A phenylalanine on one of the toxin's helices was the landmark of this binding site, with greasy leucine and isoleucine side chains nearby and acidic residues around them. The target was a bacterial RelE/ParE family toxin from a type II toxin-antitoxin system, and the binder was a nanobody of 124 residues. Every structure and outcome here is a computed prediction, plausible but untested by experiment.

Target sequence: MPSKKVGLHEAAFAEAQAAYDWYATRNPAAAAAFIDELDHAIEQIGMFPDTGPSHLSGTRRYVMRRFPFTVIYRERERTIEIVAVAHARRRPGYWKERLKH

Starting nanobody, numbered sequentially rather than by an antibody scheme: QVQLQESGGGLVQAGGSLRLSCAASGRTLLIIVIGWFRQAPGKEREFVAAVRWRSGKTYYADSVKGRFTISRDNAKNTVFLQMNSLKPEDTAVYYCAGGYGASGVRSPDMYNYWGKGTQVTVSS

Structure prediction before any mutation:
Amino acid sequence: MPSKKVGLHEAAFAEAQAAYDWYATRNPAAAAAFIDELDHAIEQIGMFPDTGPSHLSGTRRYVMRRFPFTVIYRERERTIEIVAVAHARRRPGYWKERLKH
Amino acid sequence: QVQLQESGGGLVQAGGSLRLSCAASGRTLLIIVIGWFRQAPGKEREFVAAVRWRSGKTYYADSVKGRFTISRDNAKNTVFLQMNSLKPEDTAVYYCAGGYGASGVRSPDMYNYWGKGTQVTVSS
């Protein structure tokens, strides 16, 4: 199977960074676990993009097990794009504008 | 943005050694792999070595195995390429690259960010 490069929407990176920073100031062990699980999620998405459950607007999702975040992604022609690192309390689909082209 | 800055290149005689450094800065949180590639004039860019940032797993091109060692600084954000037993055919511009995924670490197409390169010249 040909692999595709993984890319991150700027806002998705900002969400991941903000979550990491929040944990890091409160519980460094949780911050380390968060980034480890997020790294694992991104690797799984890159290797097996078709296995994530379908989600809104042609995206797929990867639900993080230990943290209240879901990684929203879509497969593009040459890349797999991480659209959001969405906290569970955010409105469903708040990231839809990021799908413009 | 991620910025990658190579250093440590130069002129060395065959049989000699050089140590290249790649300093990463900016939005580095989710970089999973750092790799080294090289390009000689008139040739395609070729894979040299890579390391997975958190696990430390390493990868080498056959042409450099046993002579080159890739490593990372546990303090963070710097990767080294120790090049021993250098040969004239190692002459190239060496580029550091960073990527968000670990699939296809040997392919330049899998990397998101690239440094400007550092020249390594090995004289006979």

The nanobody's CDR1 loop covered that landmark, Phe13, and its hydrophobic neighbours. CDR2 offered arginines to the toxin's Asp39 and Glu43, while CDR3 lay along the toxin's N-terminal stretch from Ser3 to Leu8. Each trial changed the nanobody, working from the best design so far, here called the template.

The first trial changed methionine 110 to phenylalanine in CDR3, and the predicted affinity was lower. Methionine had rested against the toxin's Ser3 and Lys4, and the ring reached Lys5 as well. Elsewhere, the binder's Ser103 met the toxin's Met47, but its Arg54 lost some contact with Asp39. These shifts did not clearly explain the decline.

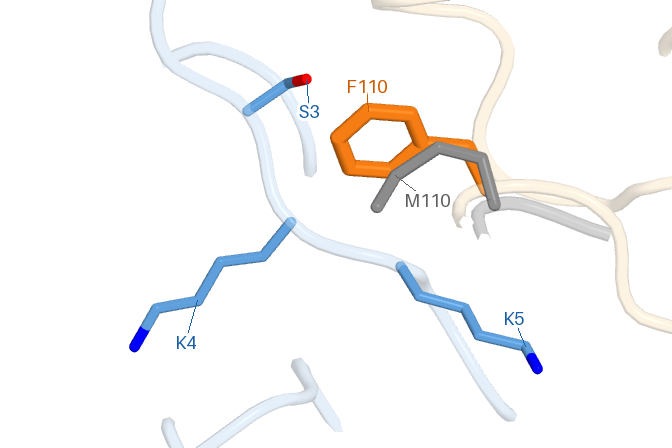
Methionine 110 to phenylalanine beside Ser3, Lys4 and Lys5, with the old side chain gray, the new one orange and toxin residues blue. Dashes in these pictures mark polar contacts in a single prediction; the text counts only contacts that most of the models share.

The leucine 29 to proline variant, in CDR1, was predicted to lose a great deal of affinity. Leucine had nestled among the toxin's Phe13, Gln17, Tyr20 and Ile35, whereas proline only grazed the last two. The binder shifted, and its Arg27 lost a salt bridge to the toxin's Glu10. Proline's short, rigid ring probably could not fill the same space.

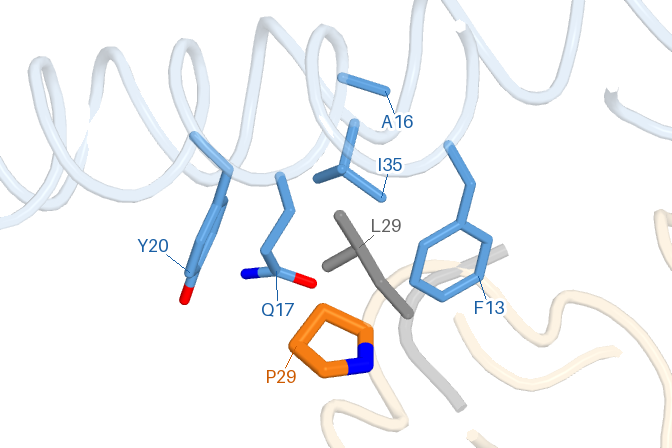
Leucine 29 to proline, with the toxin's Phe13, Gln17, Tyr20 and Ile35.

Changing glycine 104 to arginine together with methionine 110 to phenylalanine gave a mutant expected to bind more avidly, and it became the template. Phe110 again lay against the toxin's Ser3, Lys4 and Lys5. Since that change alone had hurt, the arginine appeared to make the difference, although it merely brushed Ser3 where glycine had made no lasting contact.

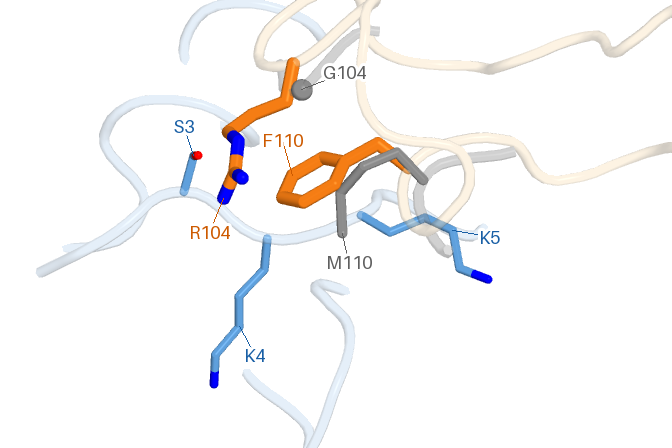
Glycine 104 to arginine and methionine 110 to phenylalanine, near the toxin's Ser3, Lys4 and Lys5.

After aspartate 109 in CDR3 was changed to phenylalanine, predicted affinity was much lower. The aspartate had only skimmed the toxin's Lys5, yet the variant could not be placed reliably. The acid may have complemented nearby positive charge or helped shape its own loop.

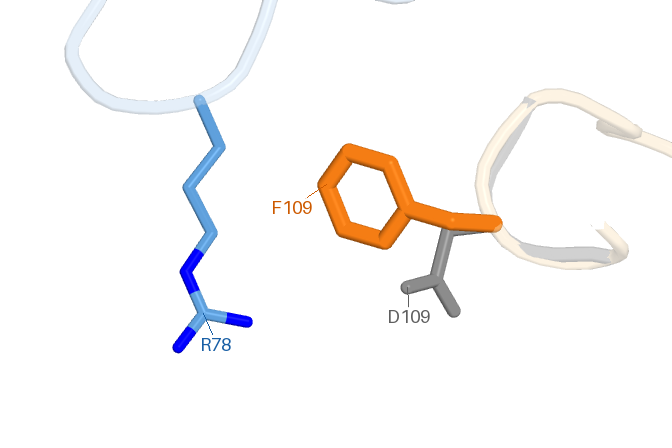
Aspartate 109 to phenylalanine, overlaid on the template's pose, with the toxin's Arg78.

The leucine 29 to asparagine variant was predicted to lose much of its affinity, and its binding position was uncertain. Asparagine is close to leucine in size, but its polar amide was probably a poor partner for the toxin's Phe13, Tyr20 and Ile35.

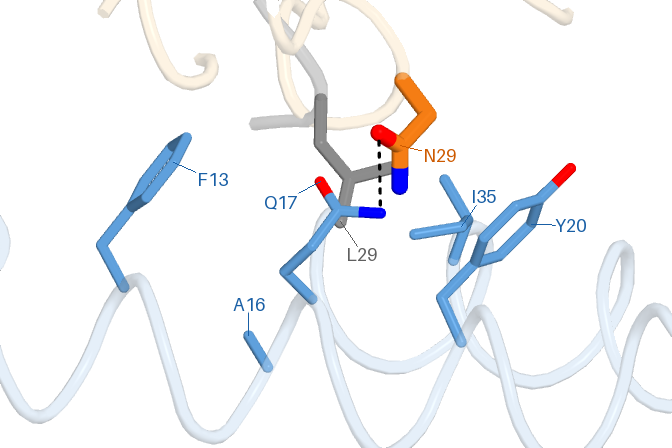
Leucine 29 to asparagine, with the toxin's Phe13, Gln17, Tyr20 and Ile35.

A mutant combining threonine 28 to proline with phenylalanine 110 to glutamate was expected to bind far less avidly. No dependable pose emerged. Threonine had lightly touched the toxin's Phe13, and the binder's phenylalanine had covered Ser3 through Lys5. A stiffened CDR1, the missing ring or both could have been responsible.

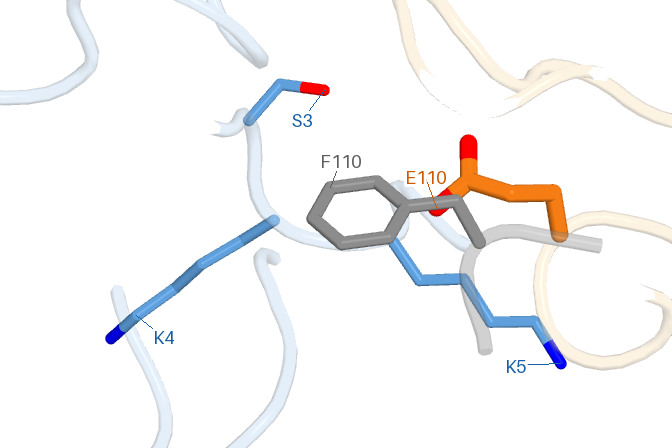
Phenylalanine 110 to glutamate, beside the toxin's Ser3, Lys4 and Lys5.

With arginine 54 changed to lysine in CDR2, computed affinity fell steeply. Arginine had leaned on the toxin's Ile35 and Asp39 while forming a salt bridge to the latter. Lysine paired with both Asp36 and Asp39 but gave up the close packing. Positive charge alone was evidently insufficient, and arginine's broad, flat tip may have mattered too.

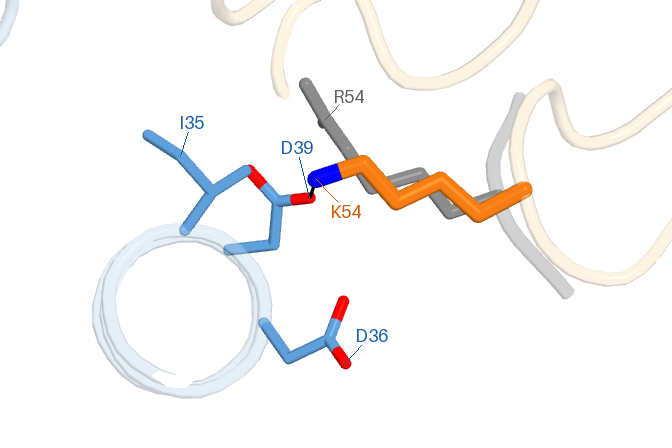
Arginine 54 to lysine, with the toxin's Ile35, Asp36 and Asp39.

The serine 103 to aspartate variant, in CDR3, was predicted to lose affinity. Aspartate kept serine's contact with the toxin's Met47 and added a hydrogen bond to Ser3, while the binder's Arg54 gained a salt bridge to Asp36. The cost of partly burying a charge beside methionine may have outweighed those gains.

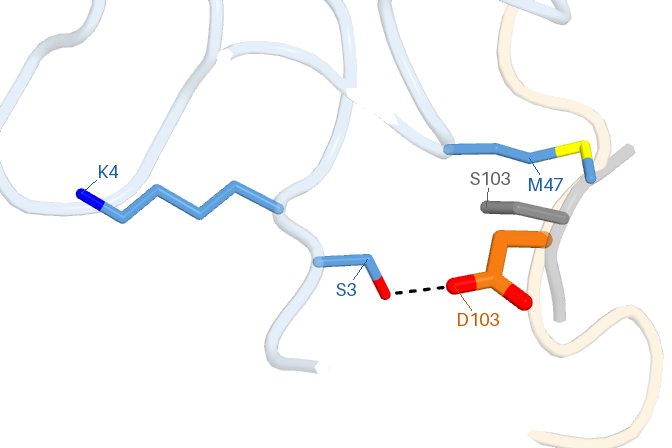
Serine 103 to aspartate, near the toxin's Ser3, Lys4 and Met47.

The leucine 30 to serine mutant was expected to bind much less avidly. This CDR1 leucine had sat among the toxin's Leu8, Phe13, Leu38 and Ile42, a thoroughly hydrophobic group. With small, polar serine, the model could not settle on a placement, probably because an anchor had gone.

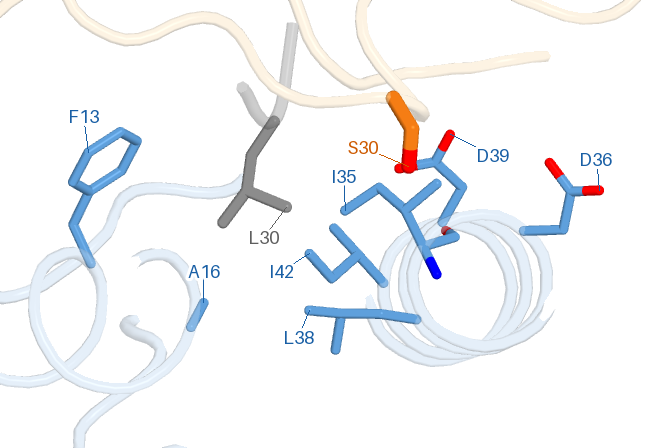
Leucine 30 to serine, overlaid on the template's pose, with the toxin's Phe13, Leu38 and Ile42.

After leucine 30 was changed to glycine, predicted affinity was also far lower. Glycine made no sustained contact with the toxin, and a new salt bridge from the binder's Arg54 to Asp36 did not compensate. Together with the serine result, this suggested that the patch needed nonpolar bulk.

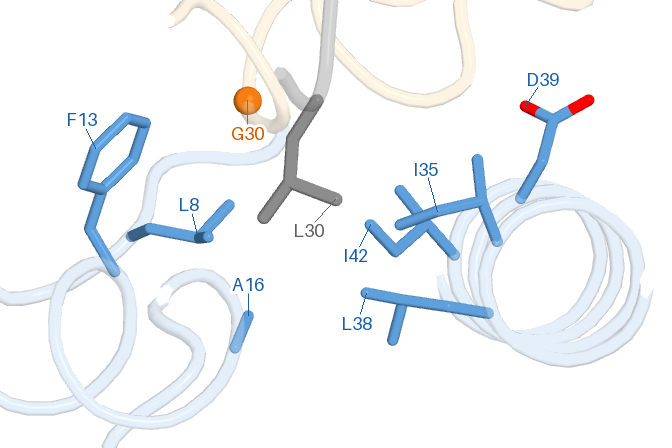
Leucine 30 to glycine, with the toxin's Leu8, Phe13, Leu38 and Ile42.

The arginine 54 to glycine variant was predicted to suffer a large loss of affinity, and its pose was unreliable. Glycine had no side chain to cover the toxin's Ile35 or pair with Asp39, so it presumably forfeited both of arginine's contributions.

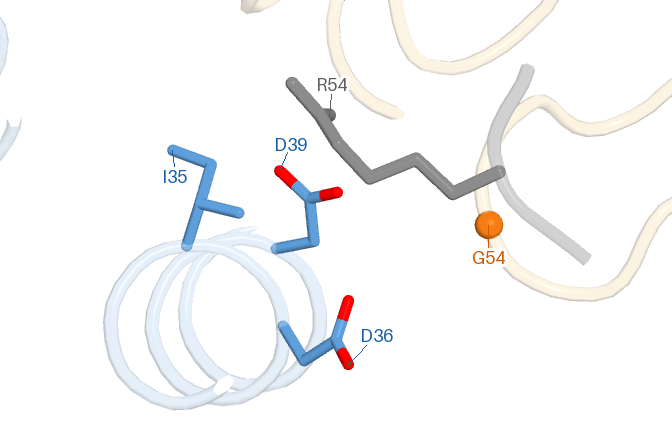
Arginine 54 to glycine, overlaid on the template's pose, with the toxin's Ile35, Asp36 and Asp39.

The arginine 104 to serine mutant was expected to bind far less avidly. Both side chains only grazed the toxin's Ser3. Farther away, the binder's Leu29 gained contact with Ala16, while its Ile32 left Ile42 and its Arg54 loosened against Asp39. Arginine's value seemed indirect, perhaps a matter of charge or loop shape.

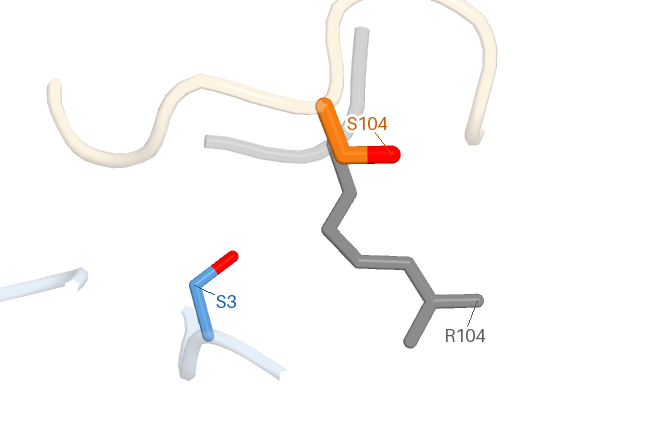
Arginine 104 to serine, beside the toxin's Ser3.

Changing leucine 29 to histidine sharply lowered the predicted affinity and left the binder's placement in doubt. Histidine offered bulk, but its flat, polar ring probably suited the space among the toxin's Phe13, Gln17, Tyr20 and Ile35 less well than a branched hydrocarbon.

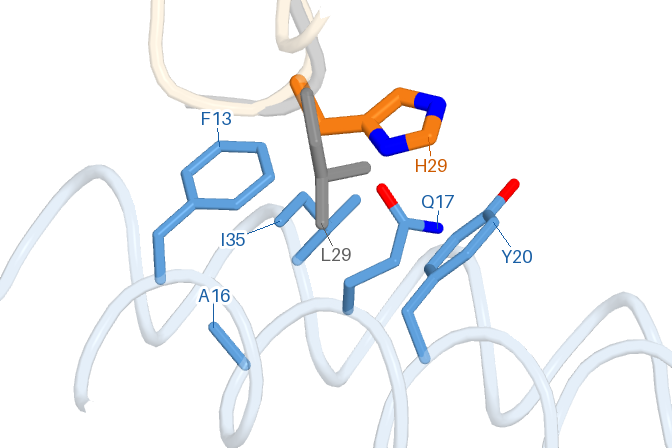
Leucine 29 to histidine, overlaid on the template's pose, with the toxin's Phe13, Gln17, Tyr20 and Ile35.

The asparagine 112 to lysine variant, in CDR3, was predicted to lose affinity heavily. Asparagine had rested on the toxin's Lys5 and hydrogen-bonded to the backbone of Val6, at the start of a strand. Lysine yielded no trustworthy pose. It may have been too long for that bond, and it brought positive charge toward another lysine.

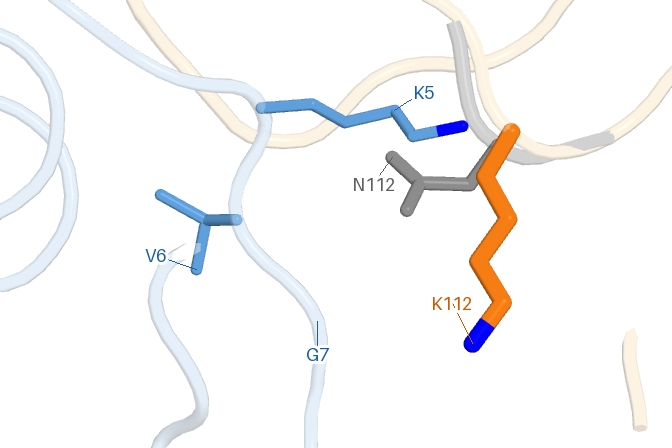
Asparagine 112 to lysine, overlaid on the template's pose, with the toxin's Lys5, Val6 and Gly7.

The glycine 99 to arginine mutant was expected to bind more avidly and became the new template. Neither residue at this CDR3 position held a contact with the toxin. The binder's Ala102 came against Glu43, while its Ile32 lost contact with Ile42 and its Arg54 loosened against Asp39. The contacts left the gain unexplained, though replacing a flexible glycine might have steadied the loop.

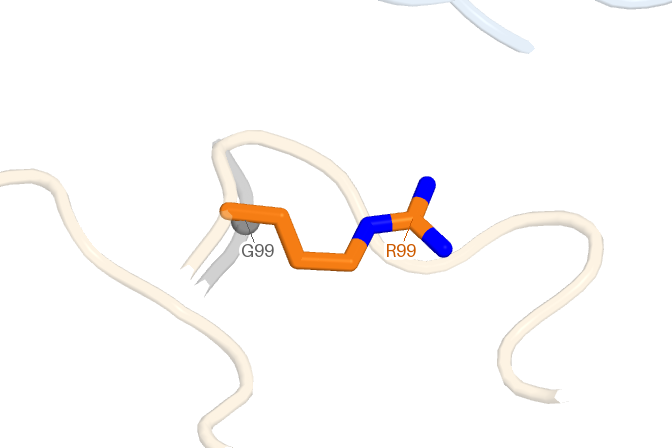
Glycine 99 to arginine, with no toxin residue close enough to be drawn.

After the paired changes of leucine 29 to lysine and asparagine 112 to serine, predicted affinity was far lower. The complex could not be modelled with confidence. Lysine put a charge where leucine had met the toxin's Phe13 and Ile35, and serine may have been too short to reach the Val6 backbone. Their effects could not be separated.

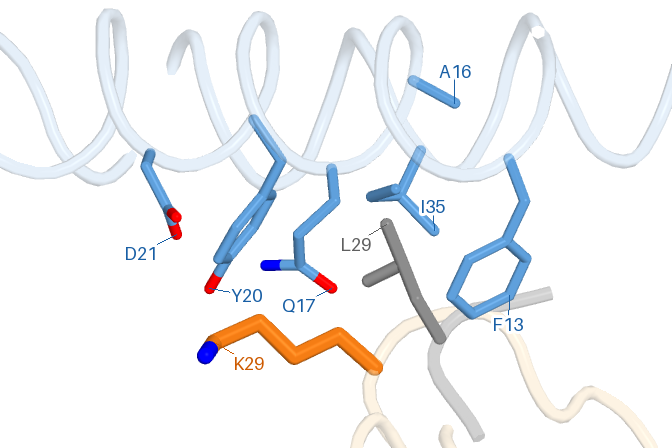
Leucine 29 to lysine, with the toxin's Phe13, Tyr20, Asp21 and Ile35.

The variant carrying arginine 27 to phenylalanine and tyrosine 100 to tryptophan was predicted to lose a large amount of affinity. Position 27 exchanged the toxin's Glu10 for Gln17 and Tyr20, keeping Phe13. Position 100 exchanged Val6 for Phe13, keeping Leu8. Meanwhile the binder's Leu29 lost Phe13, Gln17 and Ile35. The new rings may have crowded out that leucine, though neither could be blamed individually.

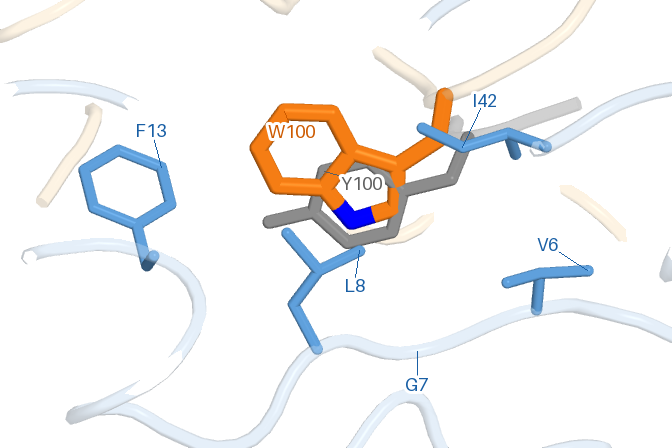
Tyrosine 100 to tryptophan, with the toxin's Val6, Leu8, Phe13 and Ile42.

The serine 103 to tyrosine mutant was expected to bind more avidly, and it took over as the template. Serine had only skimmed the toxin's Ser3, Gly46 and Met47. Tyrosine pressed against these, reached Lys4 and Glu43, and hydrogen-bonded to the Lys4 backbone. Its large, uncharged side chain seemed to span the gap between the N-terminal loop and the helix, as aspartate could not. The gain came despite the binder's Leu30 leaving Leu8, Tyr100 leaving Val6 and Arg54 losing its salt bridge to Asp39.

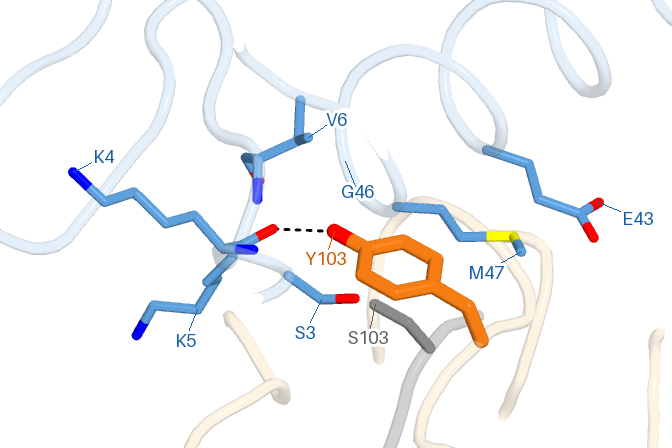
Serine 103 to tyrosine, with the toxin's Ser3, Lys4, Glu43, Gly46 and Met47.

With asparagine 112 changed to tyrosine, predicted affinity dropped sharply. The ring lay along the toxin's Lys5, Val6 and Gly7, but the backbone hydrogen bond disappeared. The binder's Arg54 regained its salt bridge to Asp39 as Ile32 lost contact there. Broader coverage apparently could not replace a well-placed amide.

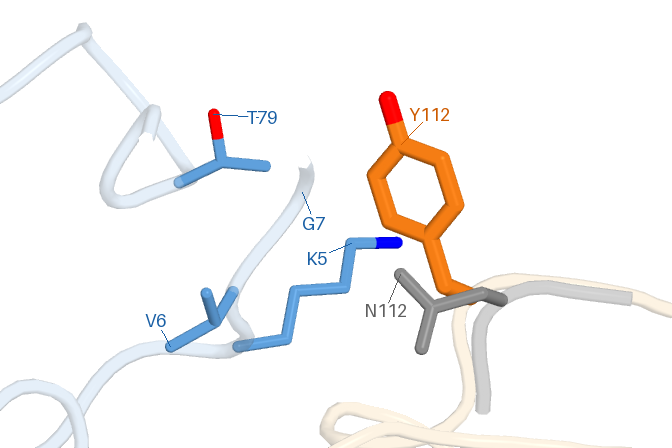
Asparagine 112 to tyrosine, with the toxin's Lys5, Val6 and Gly7.

The best design overall carried Arg99, Tyr103, Arg104 and Phe110, all in CDR3. It was predicted to bind far better than the starting nanobody, with a confidently modelled interface.

Final sequence: QVQLQESGGGLVQAGGSLRLSCAASGRTLLIIVIGWFRQAPGKEREFVAAVRWRSGKTYYADSVKGRFTISRDNAKNTVFLQMNSLKPEDTAVYYCAGRYGAYRVRSPDFYNYWGKGTQVTVSS

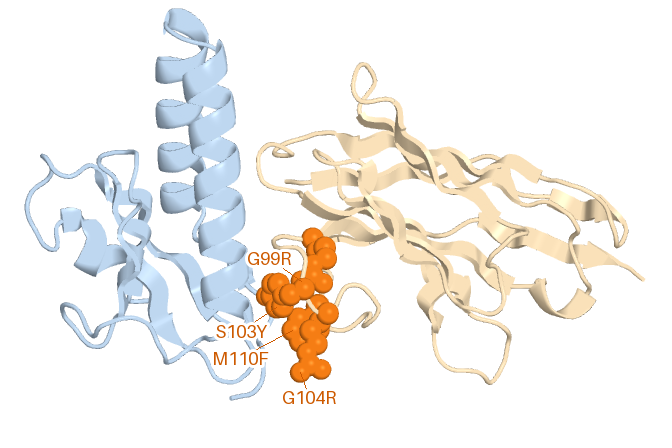
The final complex, with the toxin pale blue, the nanobody pale orange and the changed side chains as orange spheres.

For this toxin, the predictions favored leucines at binder positions 29 and 30, covering the hydrophobic surface around Phe13. They favored arginine at 54, lying over the toxin's Ile35 within reach of an aspartate, and asparagine at 112, bonded to the Val6 backbone. Tyrosine at 103 suited the space between the toxin's Lys4 and Met47. Arginines at 99 and 104 and aspartate at 109 were preferred despite little direct contact, while phenylalanine at 110 appeared in improved designs only alongside Arg104. The binder's Arg52 retained a salt bridge to Glu43, but was never varied.

The predictions argued against small or polar replacements for the leucines, lysine or glycine at 54, an acid at 103, and paired new aromatics at 27 and 100. They also discouraged trading the backbone hydrogen bond at 112 for extra bulk.